Side-chain replacements in a nanobody designed against a clan AA aspartic protease

The target is a clan AA aspartic protease, or one domain of it: MAVRVKVRLKALKGKKETIEEIALLNTGYESKEPEIVIPKETAEKLGLWPHLPDGTEVGDYEVGGGGKVRVYYIENCLEIQVLTEDTVSNPILVSAVIMEGEKEVLLSDKSISALQIVLEDAGKGIWRFKKEEKLRKSYSL

The starting binder is a 115-residue nanobody: EVQLVESGGGLVQTGDSLRLSCAASGSISFSWRAAWFRQAPGKQRELVARVFSNDSTQYADFAKVRFTISRDTAKQTVYLQMSSLRPEDTAVYYCAVRGIFREYWGQGTQVTVSS

Predicted complex (target, then binder):
């Protein structure tokens, strides 16, 4: 799946910064609630790293190839909106998973649905907003 | 692949104790979140107890006096100690563990409490 969208991220905790990033839609990311993975560098820009909010949870995982990954989970800490050439989506509340070594913002399936995104042709990078017929292309550059 | 296997269920009498175990294999760690849920016939699945990464806990009202959740992250195992069991505790008990990109669930273990 290779659909990317431009997003605005607004931190609700920490220094409460607002930034723009490119996010990758990941339907294989099956969270219970709207959730995104963010790079450590993105978390720094948002003011969520290195001073983690109270209640941050830590997970340690083994991944393929014998590698180990530590993640930091911050519940309900961001608002996210999709930015297009002609509109800005309604903000949704998401939790963040900070992952060192990750290079992209990743949207979970619940985040994609909450942003009202419909994947028309994921292989061609074609998507739309749920109540619109206007087809849109994956963000490039 | 992550596999969760619950054990320790069975048929017991009112007032008995049971200890449920949930063992994990594969690319998973119990260091983040682990929980026990239960589902009685004809009812919705409900939280019994949860343990968070800092070892704090959350219990359903019916469980907070009689049940204790614990874990051993070195063994990748989470436990539910149940005491003073009652017929209304009869259910299938499931463990759940949070992975990076999803939550994993076991197949469940039956607990039946006779009067």
């Amino acid at each position: 799946m290779a659909v990317r969208v431009k997003v605005r991220l607004k931190a609700l905790k920490g220094k409460k910064e607002t930034i723009e990033e490119i996010a990758l839609l990941n339907t294989g990311y099956e969270s219970k609630e709207p959730e995104i993975v963010i790079p450590k560098e993105t978390a720094e820009k948002l003011g969520l790293w290195p001073h983690l909010p109270d209640g941050t949870e830590v997970g340690d995982y083994e991944v393929g190839g014998g590698g180990k990954v530590r993640v930091y989970y911050i519940e309900n800490c961001l608002e996210i909106q999709v930015l297009t050439e002609d509109t800005v989506s309604n903000p949704i509340l998401v939790s963040a998973v900070i992952m060192e070594g990750e290079k992209e913002v990743l949207l979970s399936d619940k985040s994609i649905s909450a942003l009202q995104i419909v994947l028309e042709d994921a292989g061609k990078g074609i998507w739309r907003f749920k109540k619109e017929e206007k087809l849109r292309k994956s963000y490039s550059l | 692949e992550v596999q969760l296997v619950e054990s320790g269920g069975g048929l017991v009498q009112t007032g008995d104790s049971l200890r449920l175990s949930c063992a994990a294999s594969g690319s998973i760690s119990f260091s983040w979140r682990a929980a026990w849920f239960r589902q009685a016939p004809g009812k919705q699945r409900e939280l019994v107890a949860r343990v968070f990464s800092n070892d704090s806990t959350q219990y359903a009202d019916f469980a907070k006096v009689r049940f204790t959740i614990s874990r051993d992250t070195a063994k990748q195992t989470v436990y539910l100690q149940m005491s003073s069991l009652r017929p209304e505790d009869t259910a299938v008990y499931y463990c759940a563990v949070r992975g990076i990109f999803r939550e994993y669930w076991g197949q469940g273990t039956q607990v039946t409490v006779s009067s």

The site spans target strands carrying Glu35, Glu57, Tyr61, Val71, Tyr73 and Met99, and loops carrying Tyr29, Glu30 and Lys32. Numbering is sequential along each chain and follows no antibody scheme. Every structure and outcome here is a model prediction, not an experimental result. Each design is compared with the template, the best sequence up to that point.

Once serine 31 to asparagine and arginine 98 to leucine are introduced, the binder is predicted to grip far more loosely than the template. In the template, CDR1 Ser31 hydrogen-bonds to the backbone of target Asp60, and CDR3 Arg98 forms a salt bridge with target Glu35. Leucine cannot pair with that charge, a plausible cost, although the design has no reliable pose to inspect.

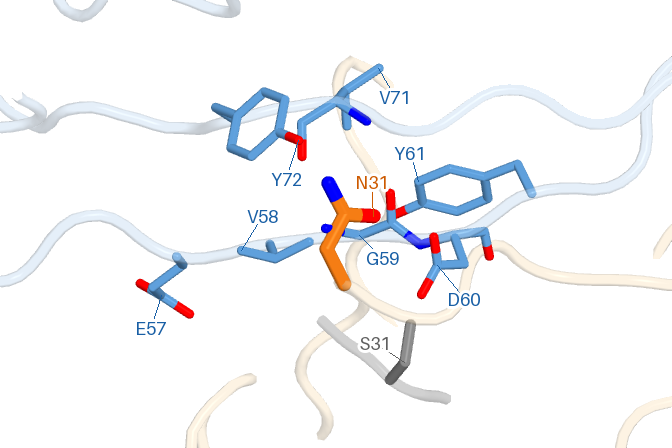
Serine 31 to asparagine is laid onto the template's pose near target Asp60 and Tyr61, with the old side chain gray, the new one orange and the target blue. The close-ups each come from a single predicted structure, whose polar contacts are dashed; the description keeps to bonds found in a majority of the models.

Serine 29 to tyrosine with arginine 98 to isoleucine reads as a large loss for predicted binding. CDR1 Ser29, which bonds to the backbone of target Asp60, gives way to a bulky ring, and target Glu35 again loses its partner. Either change could explain why no trustworthy complex emerges.

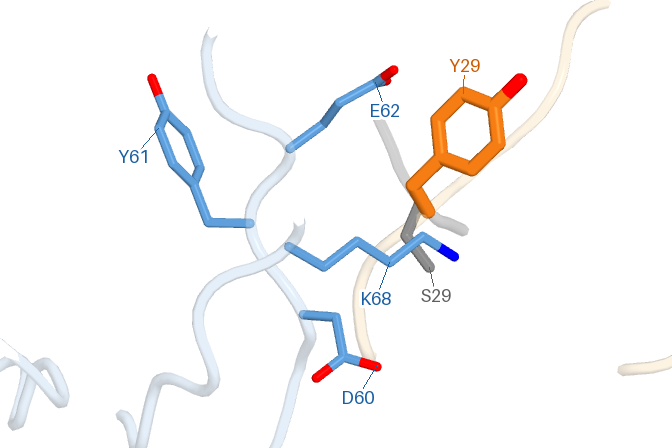
Serine 29 to tyrosine is shown beside target Asp60, Tyr61 and Glu62.

For glycine 99 to lysine with arginine 102 to asparagine, both in CDR3, modelled binding deteriorates sharply. Binder Gly99 only grazes target Tyr61, while binder Arg102 forms a salt bridge with target Glu30. The new pose is uncertain, but lysine may restrict the loop, and asparagine lacks the complementary charge.

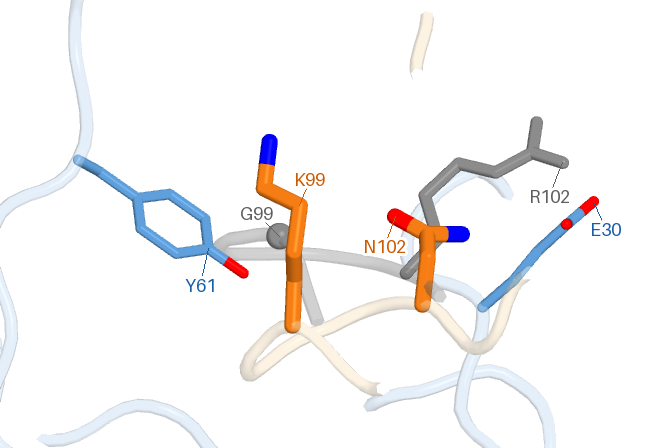
Glycine 99 to lysine and arginine 102 to asparagine appear with target Glu30 and Tyr61.

Computed against the template, arginine 98 to lysine with arginine 102 to leucine is strongly negative for binding. Lysine keeps a positive charge for target Glu35, whereas leucine offers none to target Glu30. Chemistry therefore casts more suspicion on position 102, though no dependable structure confirms this.

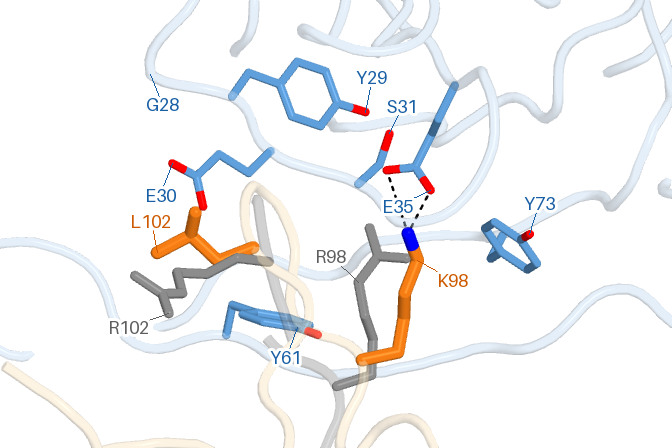
Arginine 98 to lysine and arginine 102 to leucine are drawn with target Glu30, Glu35 and Tyr61.

If the binder takes on serine 29 to aspartate and glutamate 103 to aspartate, its engagement is expected to be impaired. In the template, Ser29 bonds to the target backbone, and CDR3 Glu103 only brushes target Glu30 and Lys32. The design cannot be placed reliably, and these contacts leave the decline unexplained.

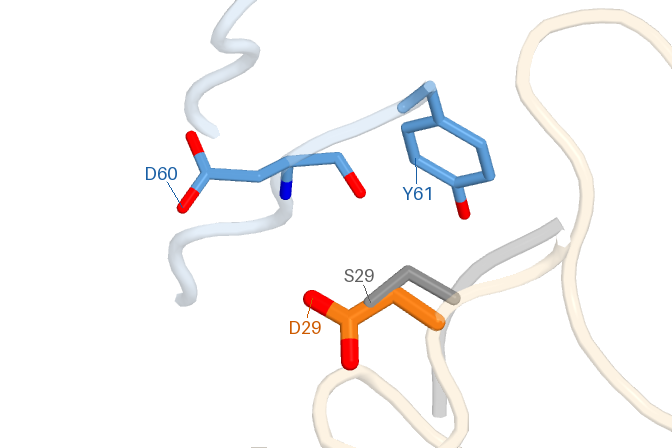
Serine 29 to aspartate is shown near target Asp60 and Tyr61.

With serine 31 to valine and isoleucine 100 to valine, the predicted grip is looser than the template's. Valine lacks the hydroxyl that binder Ser31 offers the backbone of target Asp60, and shortening CDR3 Ile100 trims a side chain resting on target Tyr61. The pose is unresolved, and the two effects cannot be separated.

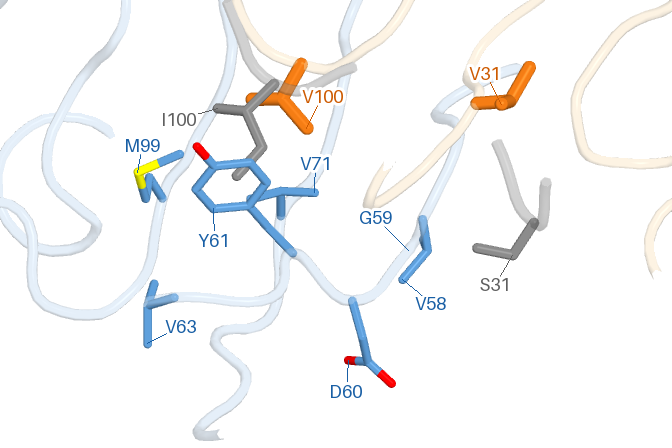
Serine 31 to valine and isoleucine 100 to valine appear among target Asp60, Tyr61, Val71 and Met99.

Serine 27 to tryptophan with phenylalanine 101 to proline amounts to a large loss for computed binding. CDR1 Ser27 bonds to the backbone of target Glu62. CDR3 Phe101 nestles against target Tyr29, Met99 and Leu106 and makes a main-chain hydrogen bond with target Glu30. Proline has neither an aromatic ring nor an amide hydrogen, so it could undo both interactions, although tryptophan's bulk may also contribute. No credible pose results.

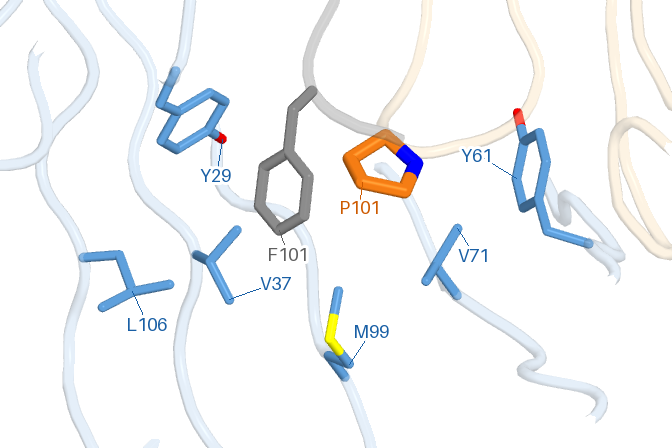
Phenylalanine 101 to proline is laid onto the template's pose beside target Tyr29, Met99 and Leu106.

For tryptophan 32 to phenylalanine with arginine 98 to lysine, the prediction is that binding improves. In CDR1, Phe32 gives up the indole's hydrogen bond to target Glu57 and exchanges contact with target Val71 for Val58. Binder Lys98 keeps the salt bridge to target Glu35 and the bond to Tyr61, and newly leans on Tyr73. The smaller side chains may seat better together, even though binder Ser31 loses its hydrogen bond and Arg102 its salt bridge. This design becomes the template.

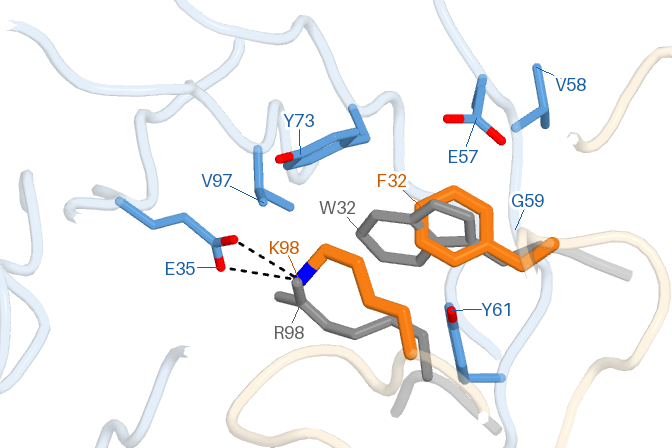
Tryptophan 32 to phenylalanine and arginine 98 to lysine are shown with target Glu35, Glu57, Tyr61 and Tyr73.

Against this template, glycine 99 to tyrosine with arginine 102 to tyrosine computes as strongly negative for binding. Beforehand, binder Gly99 skims target Tyr61 and binder Arg102 shares a main-chain hydrogen bond with target Glu30. The added rings may distort CDR3, but the modelled placement is too uncertain to tell.

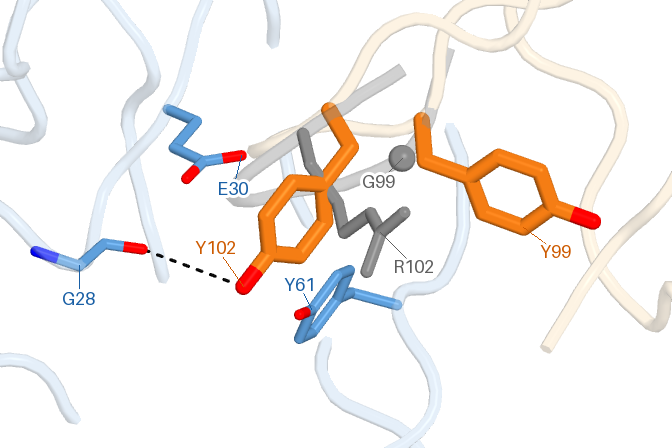
Glycine 99 to tyrosine and arginine 102 to tyrosine appear beside target Gly28, Glu30 and Tyr61.

If the binder adopts serine 29 to aspartate and arginine 33 to histidine, its predicted engagement is enhanced. CDR1 Arg33 forms salt bridges with target Glu57 and Glu75, whereas the shorter His33 hydrogen-bonds to Glu57. Binder position 29 stays peripheral. The pose shifts, bringing CDR1 Phe30 onto target Gly59, Asp60 and Tyr61 as binder Phe32 leaves target Val58 and Tyr61. The new packing may outweigh the lost charge pairs, and both replacements are carried forward.

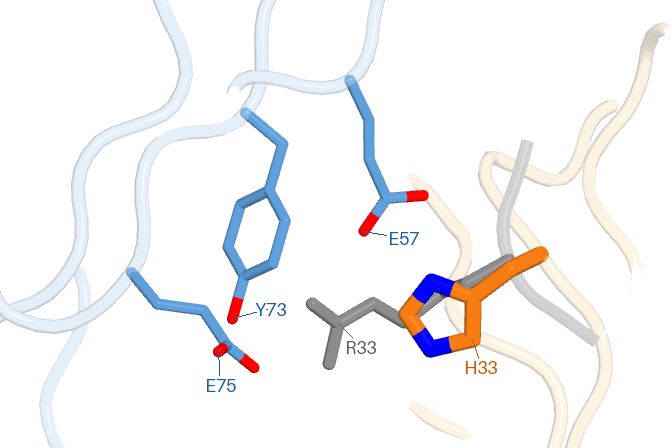
Arginine 33 to histidine is drawn with target Glu57, Tyr73 and Glu75.

Once phenylalanine 30 to valine and phenylalanine 52 to tryptophan are made, the modelled grip is looser than the template's. Binder Val30 still meets target Tyr61 and Val71 but no longer reaches Gly59 or Asp60. In CDR2, Trp52 lies against target Glu57 as phenylalanine does, while Arg50 loses a salt bridge to target Glu75. Both losses plausibly contribute.

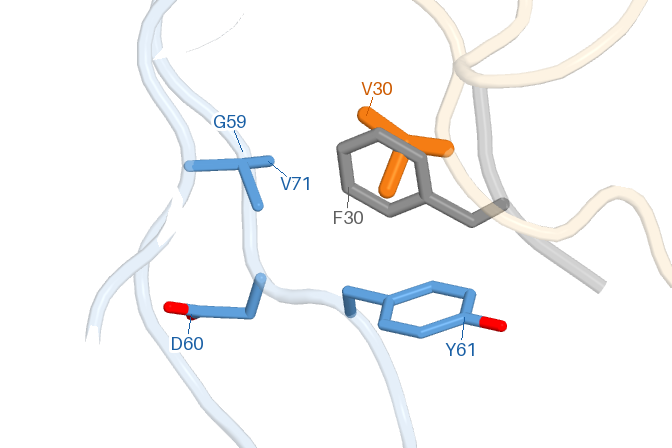
Phenylalanine 30 to valine is shown with target Gly59, Asp60, Tyr61 and Val71.

Phenylalanine 30 to aspartate with arginine 102 to glycine is a large predicted loss for binding. Aspartate would put a negative charge where the ring covers target Asp60 and Tyr61, and glycine removes the salt bridge to target Glu30 that binder Arg102 has regained in this template. With no settled pose, both explanations remain inferences.

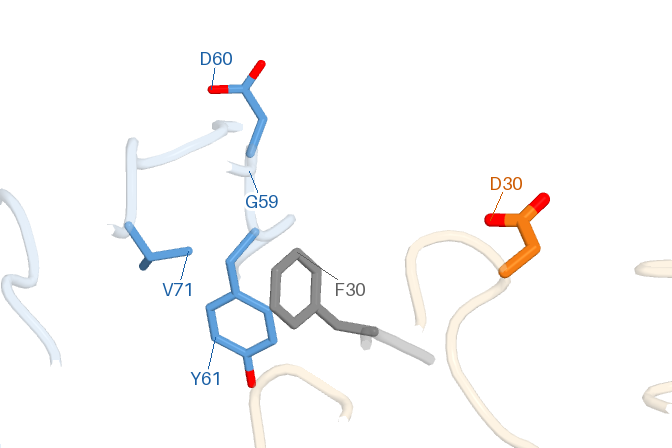
Phenylalanine 30 to aspartate is laid onto the template's pose near target Asp60, Tyr61 and Val71.

For phenylalanine 30 to tyrosine with arginine 50 to lysine, computed binding deteriorates. Binder Tyr30 makes no lasting contact with the patch that phenylalanine covers, and binder Lys50 only grazes target Glu75, arginine's salt-bridge partner. The patch may not accommodate a hydroxyl, and lysine may lack the reach.

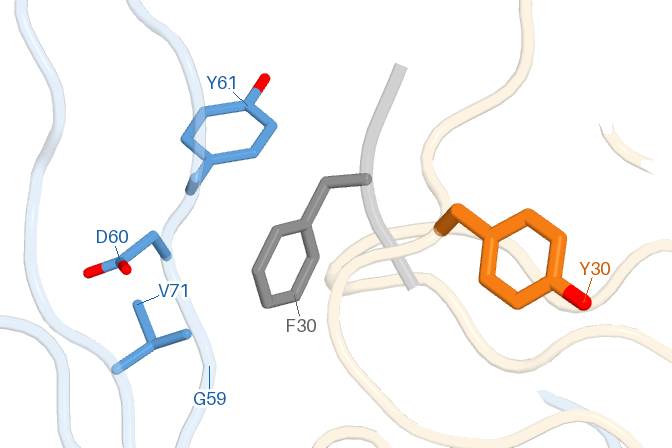
Phenylalanine 30 to tyrosine appears with target Gly59, Asp60, Tyr61 and Val71.

Computed against the template, isoleucine 100 to valine with glutamate 103 to aspartate is positive for binding. Binder Val100 keeps contact with target Tyr61 but releases Val71 and Met99, while binder Trp-free CDR3 draws Phe101 against target Tyr61 and Leu106. Where binder Glu103 simply rests on target Lys32, Asp103 also bonds to its backbone and touches target Ser31, suggesting a closer fit. Both replacements enter the template. Each appears earlier in an unfavorable pair, so partner and background evidently matter.

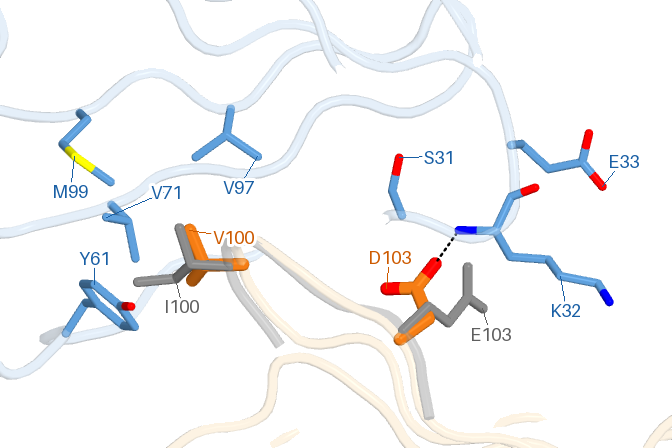
Isoleucine 100 to valine and glutamate 103 to aspartate are drawn with target Ser31, Lys32, Tyr61 and Met99.

If the binder takes on phenylalanine 52 to leucine and aspartate 103 to leucine, its engagement is expected to be severely impaired. Binder Phe52 lies against target Glu57, and a leucine side chain at 103 cannot reproduce aspartate's bond to the backbone of target Lys32. That missing bond is a possible cause, though the complex cannot be modelled with confidence.

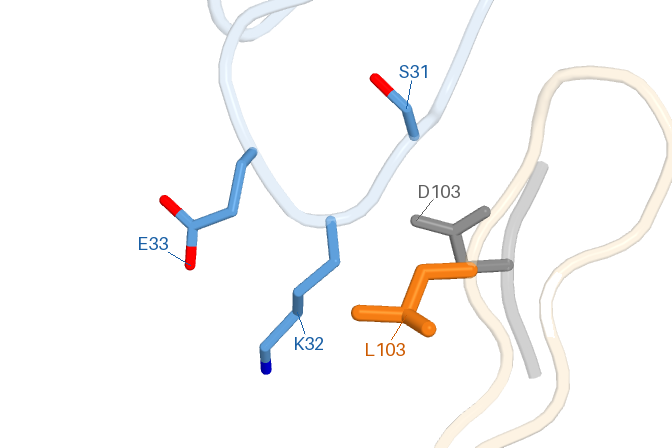
Aspartate 103 to leucine is laid onto the template's pose beside target Ser31, Lys32 and Glu33.

With phenylalanine 52 to leucine and phenylalanine 101 to tryptophan, the binder is predicted to grip more tightly than the template. Binder Trp101 retains phenylalanine's contacts with target Tyr29, Val37, Tyr61, Met99 and Leu106, and adds a hydrogen bond to Tyr61. Binder Leu52 still touches target Glu57, to which binder Ser53 gains hydrogen bonds. Either replacement may supply the gain, and both are kept. The tolerance of Leu52 here points to Leu103 as the preceding design's liability.

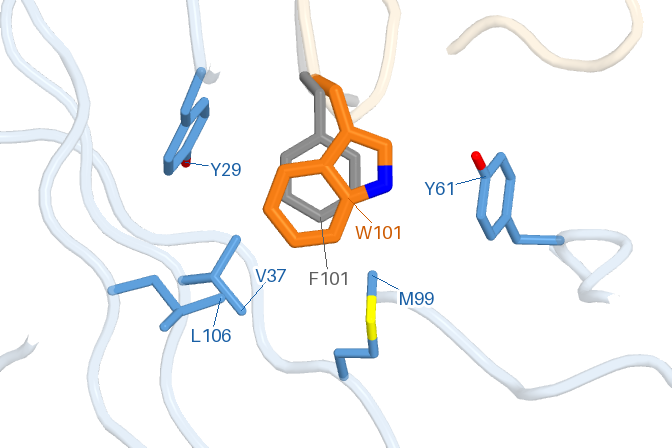
Phenylalanine 101 to tryptophan is shown among target Tyr29, Val37, Tyr61, Met99 and Leu106.

Phenylalanine 30 to tyrosine with lysine 98 to glutamine registers as a large loss for predicted binding. Neutral glutamine cannot maintain lysine's salt bridge to target Glu35, and tyrosine again brings a hydroxyl to the patch around target Tyr61. No reliable pose emerges, and both may be responsible.

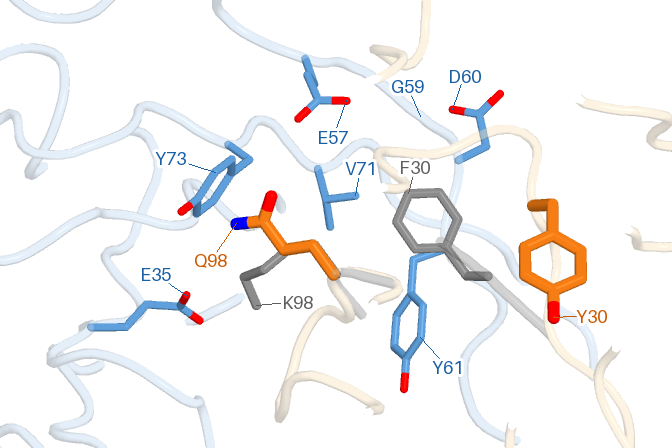
Phenylalanine 30 to tyrosine and lysine 98 to glutamine are laid onto the template's pose near target Glu35, Tyr61 and Tyr73.

The best design overall carries Asp29, Phe32, His33, Leu52, Lys98, Val100, Trp101 and Asp103. It has a confidently modelled interface and is predicted to bind far better than the starting nanobody: EVQLVESGGGLVQTGDSLRLSCAASGSIDFSFHAAWFRQAPGKQRELVARVLSNDSTQYADFAKVRFTISRDTAKQTVYLQMSSLRPEDTAVYYCAVKGVWRDYWGQGTQVTVSS

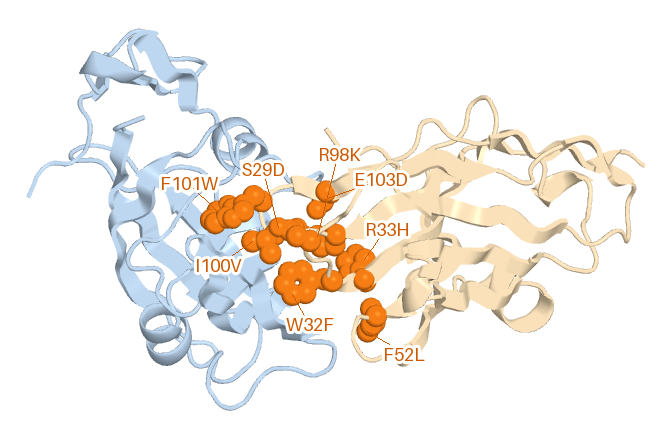
The final complex shows the target in pale blue and the binder in pale orange, with side chains that differ from the start as orange spheres.

The predictions favor a binder that covers the surface around target Tyr61 with aromatic side chains. Binder Phe30 lies across the target strand from Gly59 to Tyr61, Phe32 meets target Val71 to Tyr73, and Trp101 occupies the hydrophobic patch at target Tyr29, Val37, Met99 and Leu106. Around these rings they favor matched polar groups: a positive residue at 98 for target Glu35, arginine at 50 for target Glu75, hydrogen-bonding residues at 33 and 53 for target Glu57, and aspartate at 103 for the backbone of target Lys32.

Because replacements come in pairs, individual preferences remain inferences. Even so, predicted binding falls in every design that removes the positive charge at 98, puts proline at 101 or leucine at 103, or replaces binder Phe30, Ser31, Gly99 or Arg102, so the predictions favor avoiding those changes.